A minibinder against a DUF1819 domain-containing protein from Empedobacter

The target was a DUF1819 domain-containing protein from Empedobacter, and the sequence used may represent just one domain of it.

Target sequence: MGKYSKDYKFSLTAGALLLDEMILVNQWLLDNEVSIDKFQLEVLGKDRLKTSKREFAEIKIRINSLSEVERLFLSETTMENKKLICYLSCIRSYRIFREFIDDILIDKLSIFDFNVTDYDYQKFFNDKADQNAKIEQLAQSTKDKVKQVTFRILTQAGLLDDQKNRTIIKPFLDFSIQGLLSADDLKYLLQ

The starting design was a helical minibinder of 63 residues: MSKRRRLLIELYILLIEQTAKNIEERIKSAEEAGGFTDEDIKKIKQLAEAIMEYIKELKEAMK

Computed backbone of the complex, before any changes:
């Protein structure tokens, strides 16, 4: 569990899965053999990637949640596996997002319920707010954005069909990603 | 050798090891269940094929 952040961080609202950004930044770091700490947005050129400072701060956190072998895998693997690795970086980086999968998605699958309702999300969020003053004290706009981005990440990663129907999809995992990931990581991929 | 090449070698060694462990676990599970189904045999064959592909990729990375 050391690789899963224990902090409640709401900065995920800066951007959803950030798939294209994660792929491009990770590839540049591998090609130039440098750490993300030495990376500056200016080296990518503004025409290739429009990334705000806010979004880049999140890309840095998410890349740092991945091992060097996982970052190589992100570079070399299929597009479907790239989505799942970026999703896993969100699971590792954002406790509020990870707990939504734990408390809602995994629970619903255990009873063969594949629909996520507004009530499910509202109950989840209210329970967390009751247990944590920082969550309770968030501005309503932030609470709304956390919800929006949570469903957008899940949809972009292929774990929901879309943000409106919210039907849970168990992803297909080929043997390469199964071999790469721990049992805890595979749990968050609904396996 | 380059960092990328070293990481490729590391990745494919990891994949080979984990896939072999997956075969062992499936064999143990089938023995505990009283025998092998057709699906068990199909999956074991697919895992063995994956190992051979990873060995090919490992050899290429070691060139």
């Amino acid at each position: 569990m050391g690789k899963y952040s224990k902090d409640y961080k709401f900065s995920l609202t800066a951007g959803a899965l950030l798939l294209d950004e994660m792929i491009l930044v990770n590839q540049w770091l591998l090609d130039n053999e440098v750490s993300i700490d030495k990376f500056q947005l200016e080296v990518l050129g503004k025409d290739r990637l429009k990334t705000s400072k806010r979004e880049f701060a999140e890309i840095k956190i998410r890349i740092n949640s991945l091992s060097e072998v996982e970052r190589l895998f992100l570079s070399e693997t299929t597009m479907e596996n790239k989505k799942l690795i970026c999703y896993l970086s969100c699971i590792r980086s954002y406790r509020i997002f990870r707990e939504f999968i734990d408390d809602i998605l995994i629970d619903k699958l255990s009873i063969f319920d594949f629909n996520v309702t507004d009530y499910d999300y509202q109950k989840f969020f209210n329970d967390k707010a009751d247990q944590n003053a920082k969550i309770e004290q968030l501005a309503q706009s932030t609470k709304d954005k956390v919800k929006q981005v949570t469903f957008r990440i899940l949809t972009q990663a292929g774990l929901l069909d879309d943000q409106k129907n919210r039907t849970i999809i168990k992803p297909f995992l080929d043997f390469s990603i199964q071999g790469l990931l721990s049992a805890d990581d595979l749990k968050y991929l609904l396996q | 050798m380059s960092k990328r090449r070293r990481l490729l070698i590391e990745l494919y060694i990891l994949l080979i090891e984990q896939t072999a462990k997956n075969i062992e676990e499936r064999i143990k599970s089938a023995e505990e269940a009283g025998g092998f189904t057709d699906e068990d045999i199909k999956k074991i064959k697919q895992l063995a094929e994956a190992i051979m592909e990873y060995i090919k990729e490992l050899k290429e990375a070691m060139k």

The site on the target was mostly helical. One side held the hydrophobic Val69, Leu72 and Phe73 between the acidic Glu68 and Glu76, with Glu33 on a nearby loop. The other ran from Phe175 through Ser176, Gln178, Gly179 and Leu180 into a loop at Leu181. The binder faced this surface with its first two helices.

Nothing here was measured: the structures were models, and every effect on binding was predicted by evaluating them. Each mutant was made from, and compared with, the best design so far, called the reference.

Mutant 1 put tyrosine in place of Gln18 and histidine in place of Asn22, both on the binder's first helix. Gln18 had rested against the target's Gly179, while Asn22 only grazed its Gln178. The calculation strongly disfavored the pair, and the starting design remained the reference. No reliable binding pose emerged. A ring may have been hard to accommodate where the binder approached the target's backbone, but neither edit could be blamed separately.

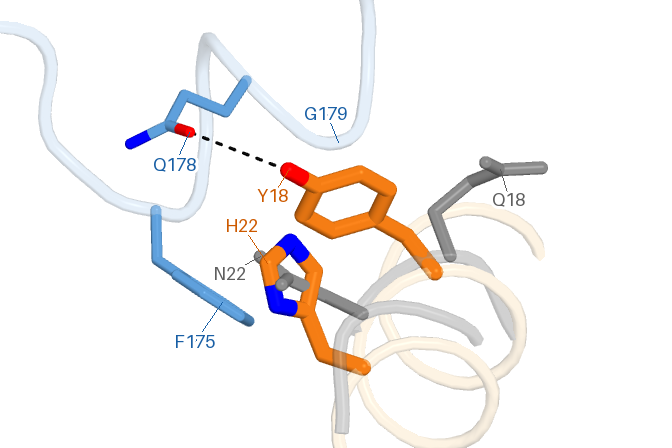
Tyrosine in place of Gln18 and histidine in place of Asn22 near the target's Phe175, Gln178 and Gly179, with old side chains gray, new ones orange and target residues blue. Dashes in these pictures mark polar contacts in a single prediction; the description keeps to bonds found in a majority of the models.

Mutant 2 had isoleucine in place of Leu14, a first-helix residue that had lain against the target's Leu180. This edit was favored, and the mutant became the reference. Ile14 contacted the target's Val69 instead. The two side chains are equal in size and similarly hydrophobic, so shape probably mattered: isoleucine branches closer to the backbone, which may have suited the space beside Val69.

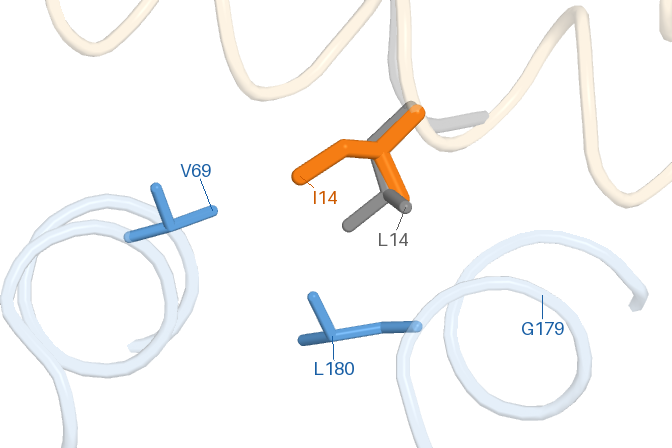
Isoleucine in place of Leu14, with the target's Val69, Gly179 and Leu180.

Mutant 3 combined asparagine in place of Leu15 with methionine in place of Lys43, on the second helix. Leu15 had covered the target's Ser176, Gly179 and Leu180, and Lys43 had touched its Phe175. The combination was heavily disfavored. Asn15 hydrogen-bonded to the backbone of Gly179, and Met43 kept the contact with Phe175. Elsewhere, the binder's Tyr54 gained a bond to the Phe175 backbone, and its Leu8 left the target's Glu76. The short asparagine may have given up more packing than its bond repaid, though the methionine could also have contributed.

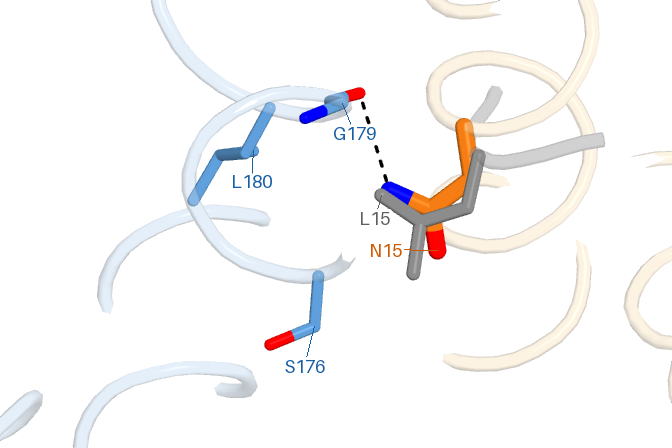
Asparagine in place of Leu15, with the target's Ser176, Gly179 and Leu180.

Mutant 4 carried leucine in place of Gln18, the binder residue over the target's Gly179. It was strongly disfavored, and the model could not place the binder with confidence. Glycine has no side chain and leaves the neighboring backbone exposed, so a polar amide may have suited this spot better than a branched hydrocarbon.

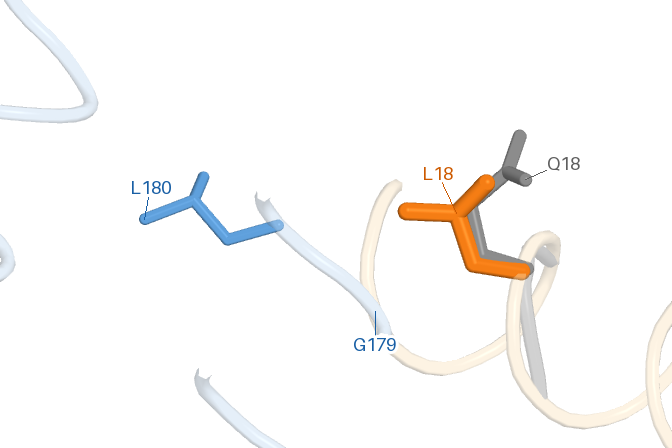
Leucine in place of Gln18, overlaid on the earlier design's pose, with the target's Gly179 and Leu180.

Mutant 5 introduced serine in place of Arg4, which had formed a salt bridge from the start of the first helix to the target's Glu76. The calculation disfavored this by a wide margin. Ser4 found no lasting partner, and the binder shifted. Its Lys3 and Leu7 lost the target's Glu68, and its Leu8 lost Leu72, despite new contacts from the binder's Glu10, Leu11 and Tyr54. A long, positive side chain apparently held this end of the helix in register.

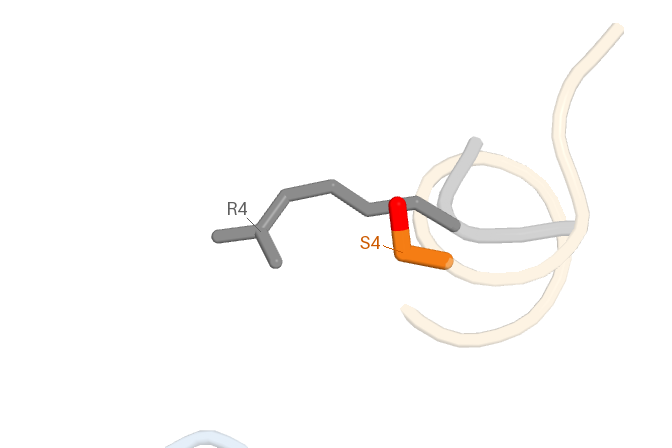
Serine in place of Arg4, with the two binders superposed and no target residue near enough to draw.

Mutant 6 had phenylalanine in place of Tyr54, whose hydroxyl could reach from the second helix to the target, where the residue hydrogen-bonded to the backbone of Ser176. The edit was strongly favored and was carried forward in a new reference. Phe54 settled against the target's Phe175 and Ser176. Removing the hydroxyl probably freed the ring from the geometry of that bond and let it fit closely against a hydrophobic neighbor.

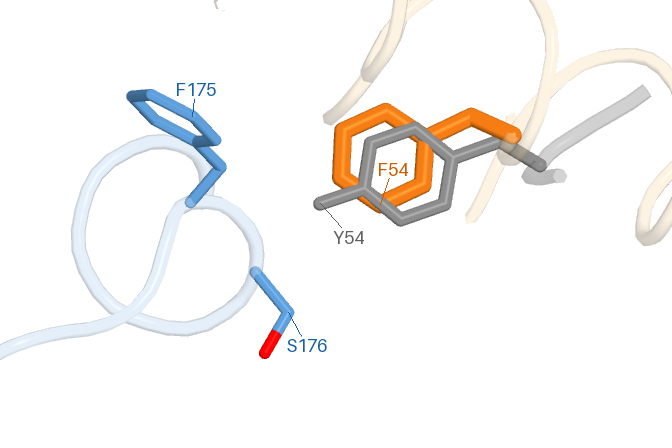
Phenylalanine in place of Tyr54, with the target's Phe175 and Ser176.

Mutant 7 put arginine in place of Asn22, which had no persistent contact with the target. The calculation was essentially indifferent, and the edit was not kept. Arg22 reached the target's Gln178, lying along it and forming a hydrogen bond. At the edge of an interface such a bond competes with water and restrains a flexible side chain, which may explain the lack of net gain.

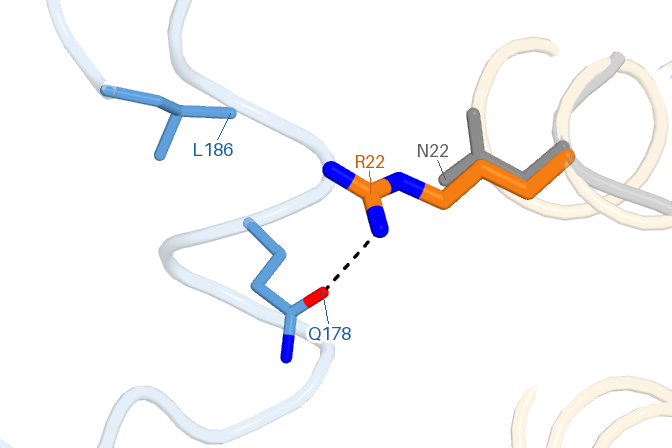
Arginine in place of Asn22, with the target's Gln178 and Leu186.

Mutant 8 paired alanine in place of Ser2 with glutamine in place of Arg4. Ser2, in the binder's opening loop, had only brushed the target's Glu33. In this reference Arg4 leaned on the target's Leu72, hydrogen-bonded to Ser75 and made the salt bridge to Glu76. The mutant was sharply disfavored. Ala2 had no steady contact, and Gln4 kept only a hydrogen bond to Glu76. The binder moved, pulling its Lys3 and Leu7 off the target's Glu68 while making new contacts farther along the helix. The resemblance to mutant 5 pointed to the lost charge, although the alanine was not tested separately.

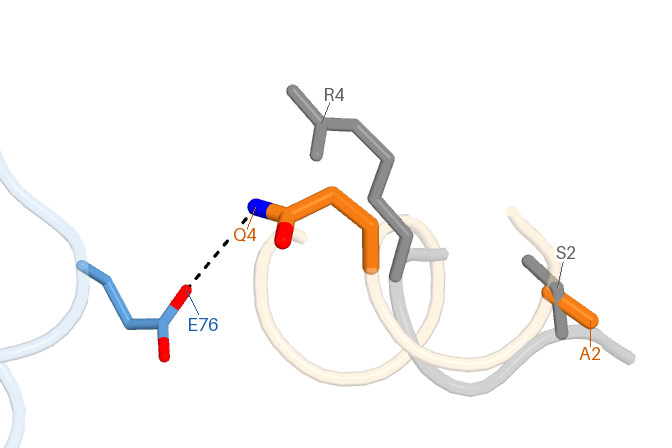
Glutamine in place of Arg4 and alanine in place of Ser2, with the two binders superposed and the target's Glu76 shown.

Mutant 9 tried phenylalanine in place of Gln18, again over the target's Gly179. It was disfavored, though less severely than leucine had been. The ring spread across the target's Phe175, Gln178 and Gly179, but the binder's Lys3 lost Glu33, Ile14 lost Val69 and Leu15 lost Leu180. The extra local contact seemed to come at the expense of how the whole helix sat.

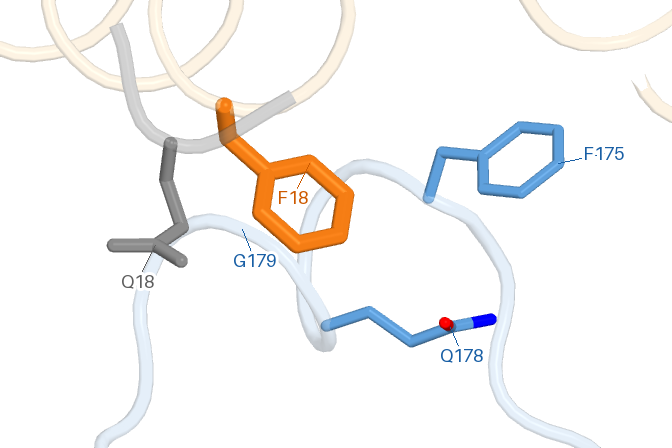
Phenylalanine in place of Gln18, with the target's Phe175, Gln178 and Gly179.

Mutant 10 had glycine in place of Leu11 and arginine in place of Gln18. Leu11 had nestled among the target's Val69, Leu72 and Phe73, and Gln18 had met Gly179. The calculation came down strongly against the pair and produced no trustworthy pose. Glycine removes the hydrophobic side chain and tends to destabilize a helix, a plausible cause, but position 18 had already proved sensitive by itself.

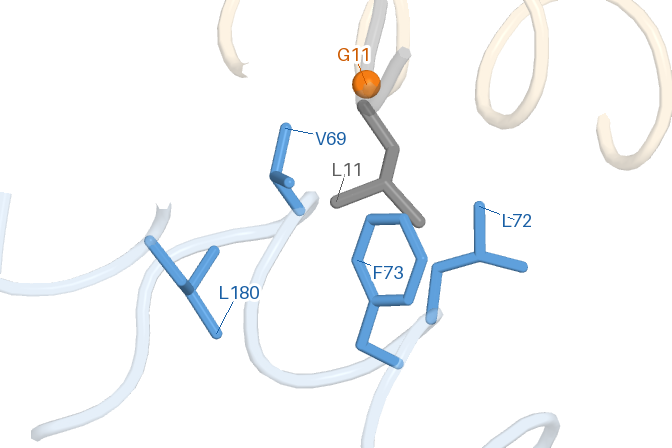
Glycine in place of Leu11, with the target's Val69, Leu72, Phe73 and Leu180.

Mutant 11 carried lysine in place of Arg4, the binder's link to the target's Leu72, Ser75 and Glu76. It was neither favored nor disfavored to any clear degree, so arginine stayed. Lys4 preserved the salt bridge to Glu76 and dropped the other contacts. Set beside serine and glutamine, this suggested that a positive charge within reach of Glu76 was the main requirement.

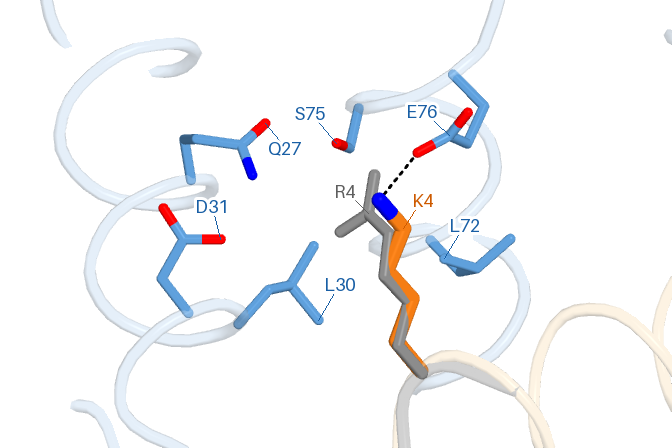
Lysine in place of Arg4, with target residues including Leu72, Ser75 and Glu76.

Mutant 12 introduced tyrosine in place of Leu11 and glycine in place of Ala50. Leu11 had occupied the target's Val69, Leu72 and Phe73 patch, and Ala50, on the second helix, had touched its Phe175. These edits were heavily disfavored, and the binder's placement became uncertain. Tyrosine may have crowded the patch, or glycine may have loosened the second helix; the effects could not be separated.

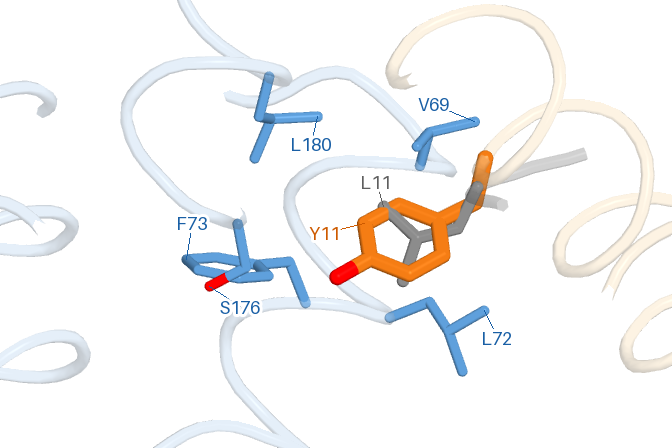
Tyrosine in place of Leu11, with the target's Val69, Leu72, Phe73, Ser176 and Leu180.

Mutant 13 put histidine in place of Phe54, which had sat against the target's Phe175 and Ser176. The result was strongly unfavorable. His54 held no stable contact, and the binder's Lys3 and Ile14 lost the target's Glu33 and Val69, respectively. Both tyrosine and histidine had now fared much worse than phenylalanine, suggesting that this position preferred a wholly nonpolar ring.

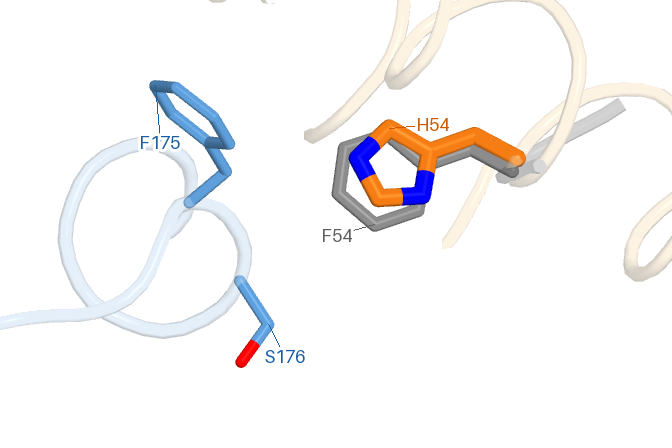
Histidine in place of Phe54, with the target's Phe175 and Ser176.

Mutant 14 had phenylalanine in place of Leu15, the binder residue spanning the target's Ser176, Gly179 and Leu180. The calculation strongly disfavored it and gave no dependable pose. The helices approached closely here, and there was probably too little room for a rigid ring.

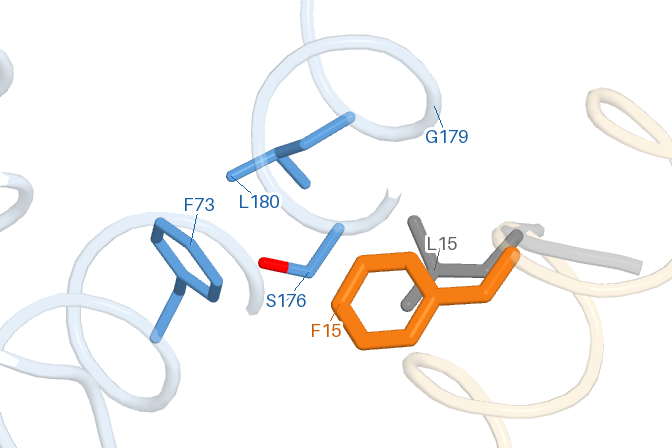
Phenylalanine in place of Leu15, with the target's Phe73, Ser176, Gly179 and Leu180.

Mutant 15 combined tyrosine in place of Leu8 with isoleucine in place of Gln18. Leu8 had lain against the target's Leu72 and Glu76, and Gln18 against Gly179. This mutant was disfavored by a large margin, with no convincing bound arrangement. The result agreed with the other hydrophobic replacements of Gln18, so it said little about Tyr8 itself.

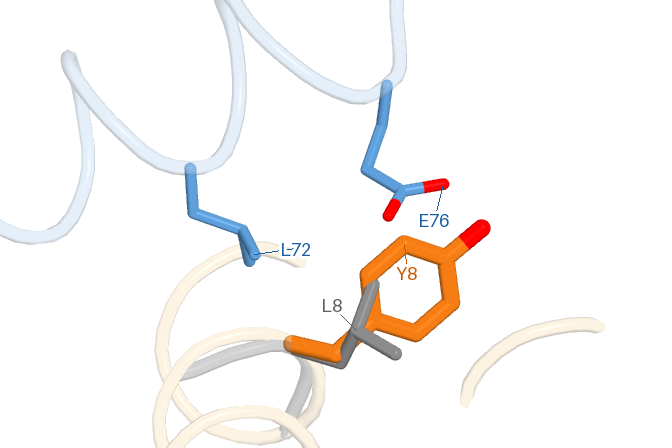
Tyrosine in place of Leu8, overlaid on the earlier design's pose, with the target's Leu72 and Glu76.

Mutant 16 carried glutamine in place of Leu15 and arginine in place of Asn22. Leu15 had contacted the target's Ser176, Gly179 and Leu180, whereas Asn22 had no regular partner. The calculation favored the pair, and both edits entered the reference. Gln15 hydrogen-bonded to the backbone of Ser176 while still resting on Gly179, and Arg22 bonded to the backbones of Gln178 and Leu181. The binder's unchanged Gln18 also gained a bond to the Leu181 backbone, although its Leu11 lost the target's Leu72. Since Arg22 alone had been neutral, the gain appeared to need Gln15, either by itself or together with the arginine. Longer than asparagine and slimmer than phenylalanine, glutamine may have been able both to fill the space and to satisfy the backbone.

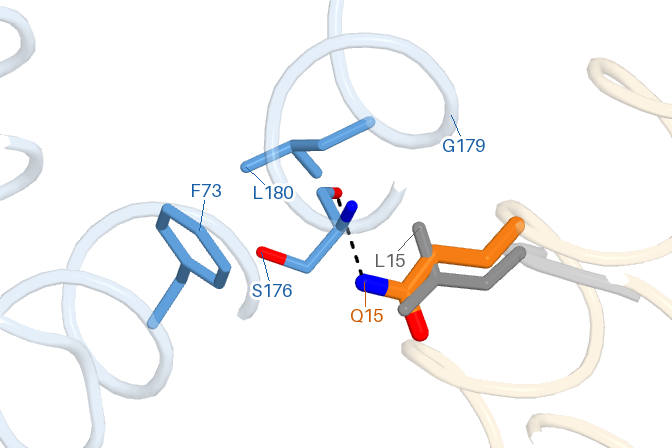
Glutamine in place of Leu15, with the target's Phe73, Ser176, Gly179 and Leu180.

Mutant 17 tried glutamine in place of Lys3, which had made a salt bridge to the target's Glu68. The calculation showed no real preference, and lysine was retained. Gln3 gave up the bridge and lay against the target's Glu33. This charge pair therefore seemed more dispensable than the neighboring one at position 4.

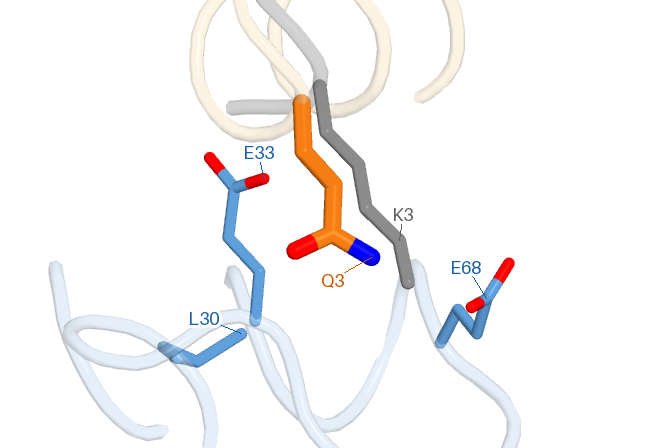
Glutamine in place of Lys3, with the target's Leu30, Glu33 and Glu68.

Mutant 18 had tyrosine in place of Leu7 and methionine in place of Ile14. Leu7 had touched the target's Glu68 and Leu72, and Ile14 its Val69. The pair was strongly disfavored. Tyr7 kept the same partners, Met14 turned to the target's Leu180, and the binder's Lys3 lost its bridge to Glu68. Met14 thus resembled the less favored original leucine, but these contacts did not fully explain so large a drop, and either edit could have been responsible.

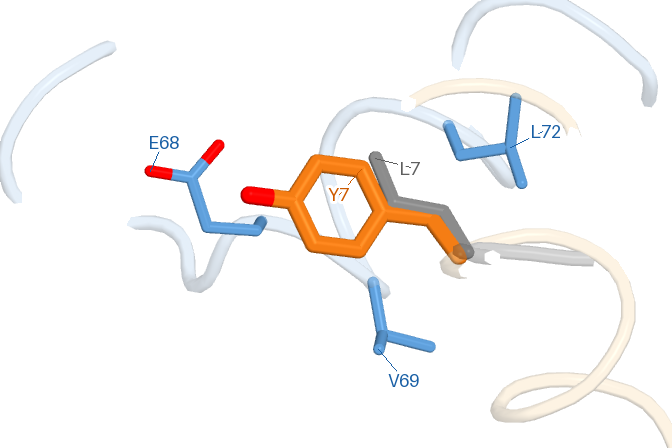
Tyrosine in place of Leu7, with the target's Glu68, Val69 and Leu72.

The best design overall was mutant 16, which differed from the start by Ile14, Gln15, Arg22 and Phe54. The calculation favored it strongly over the starting design and modelled its interface with confidence.

Final sequence: MSKRRRLLIELYIIQIEQTAKRIEERIKSAEEAGGFTDEDIKKIKQLAEAIMEFIKELKEAMK

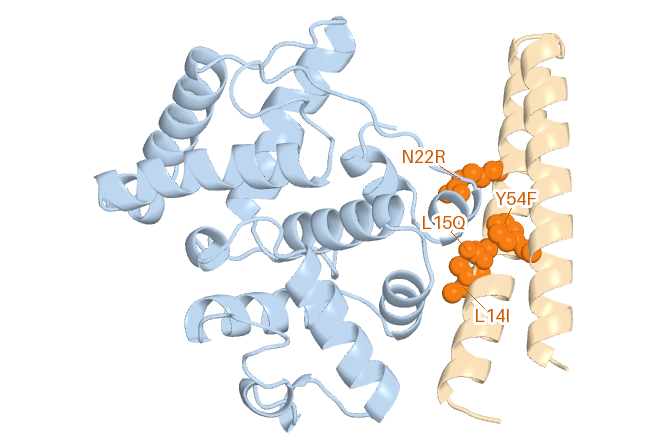
The final complex, with the target pale blue, the binder pale orange and the side chains that differ from the start as orange spheres.

Taken together, the predictions favored a first helix that changed chemistry along its length. At its start they called for arginine or lysine at binder position 4, facing the target's Glu76, while the charge at position 3 was optional. In the middle, the best design kept Leu7, Leu8 and Leu11 over the target's Val69, Leu72 and Phe73, with isoleucine preferred to leucine at position 14. Farther on, the exposed target backbone from Ser176 to Leu181 suited long polar side chains: Gln18, and Gln15 together with Arg22. On the second helix, Gln46, Leu47, Ala50 and Phe54 gathered around the target's Phe175, and the nonpolar ring at 54 gave the largest predicted gain.

The predictions argued against a neutral residue at position 4, phenylalanine at 15, hydrophobic replacements at 18 and a polar ring at 54. Tyrosine at 7, 8 or 11 and glycine at 11 or 50 were also disfavored, but only in combination with other edits, so the evidence against each was weaker. Added contacts were no guarantee of better predicted binding, especially when they cost the first helix its contacts elsewhere.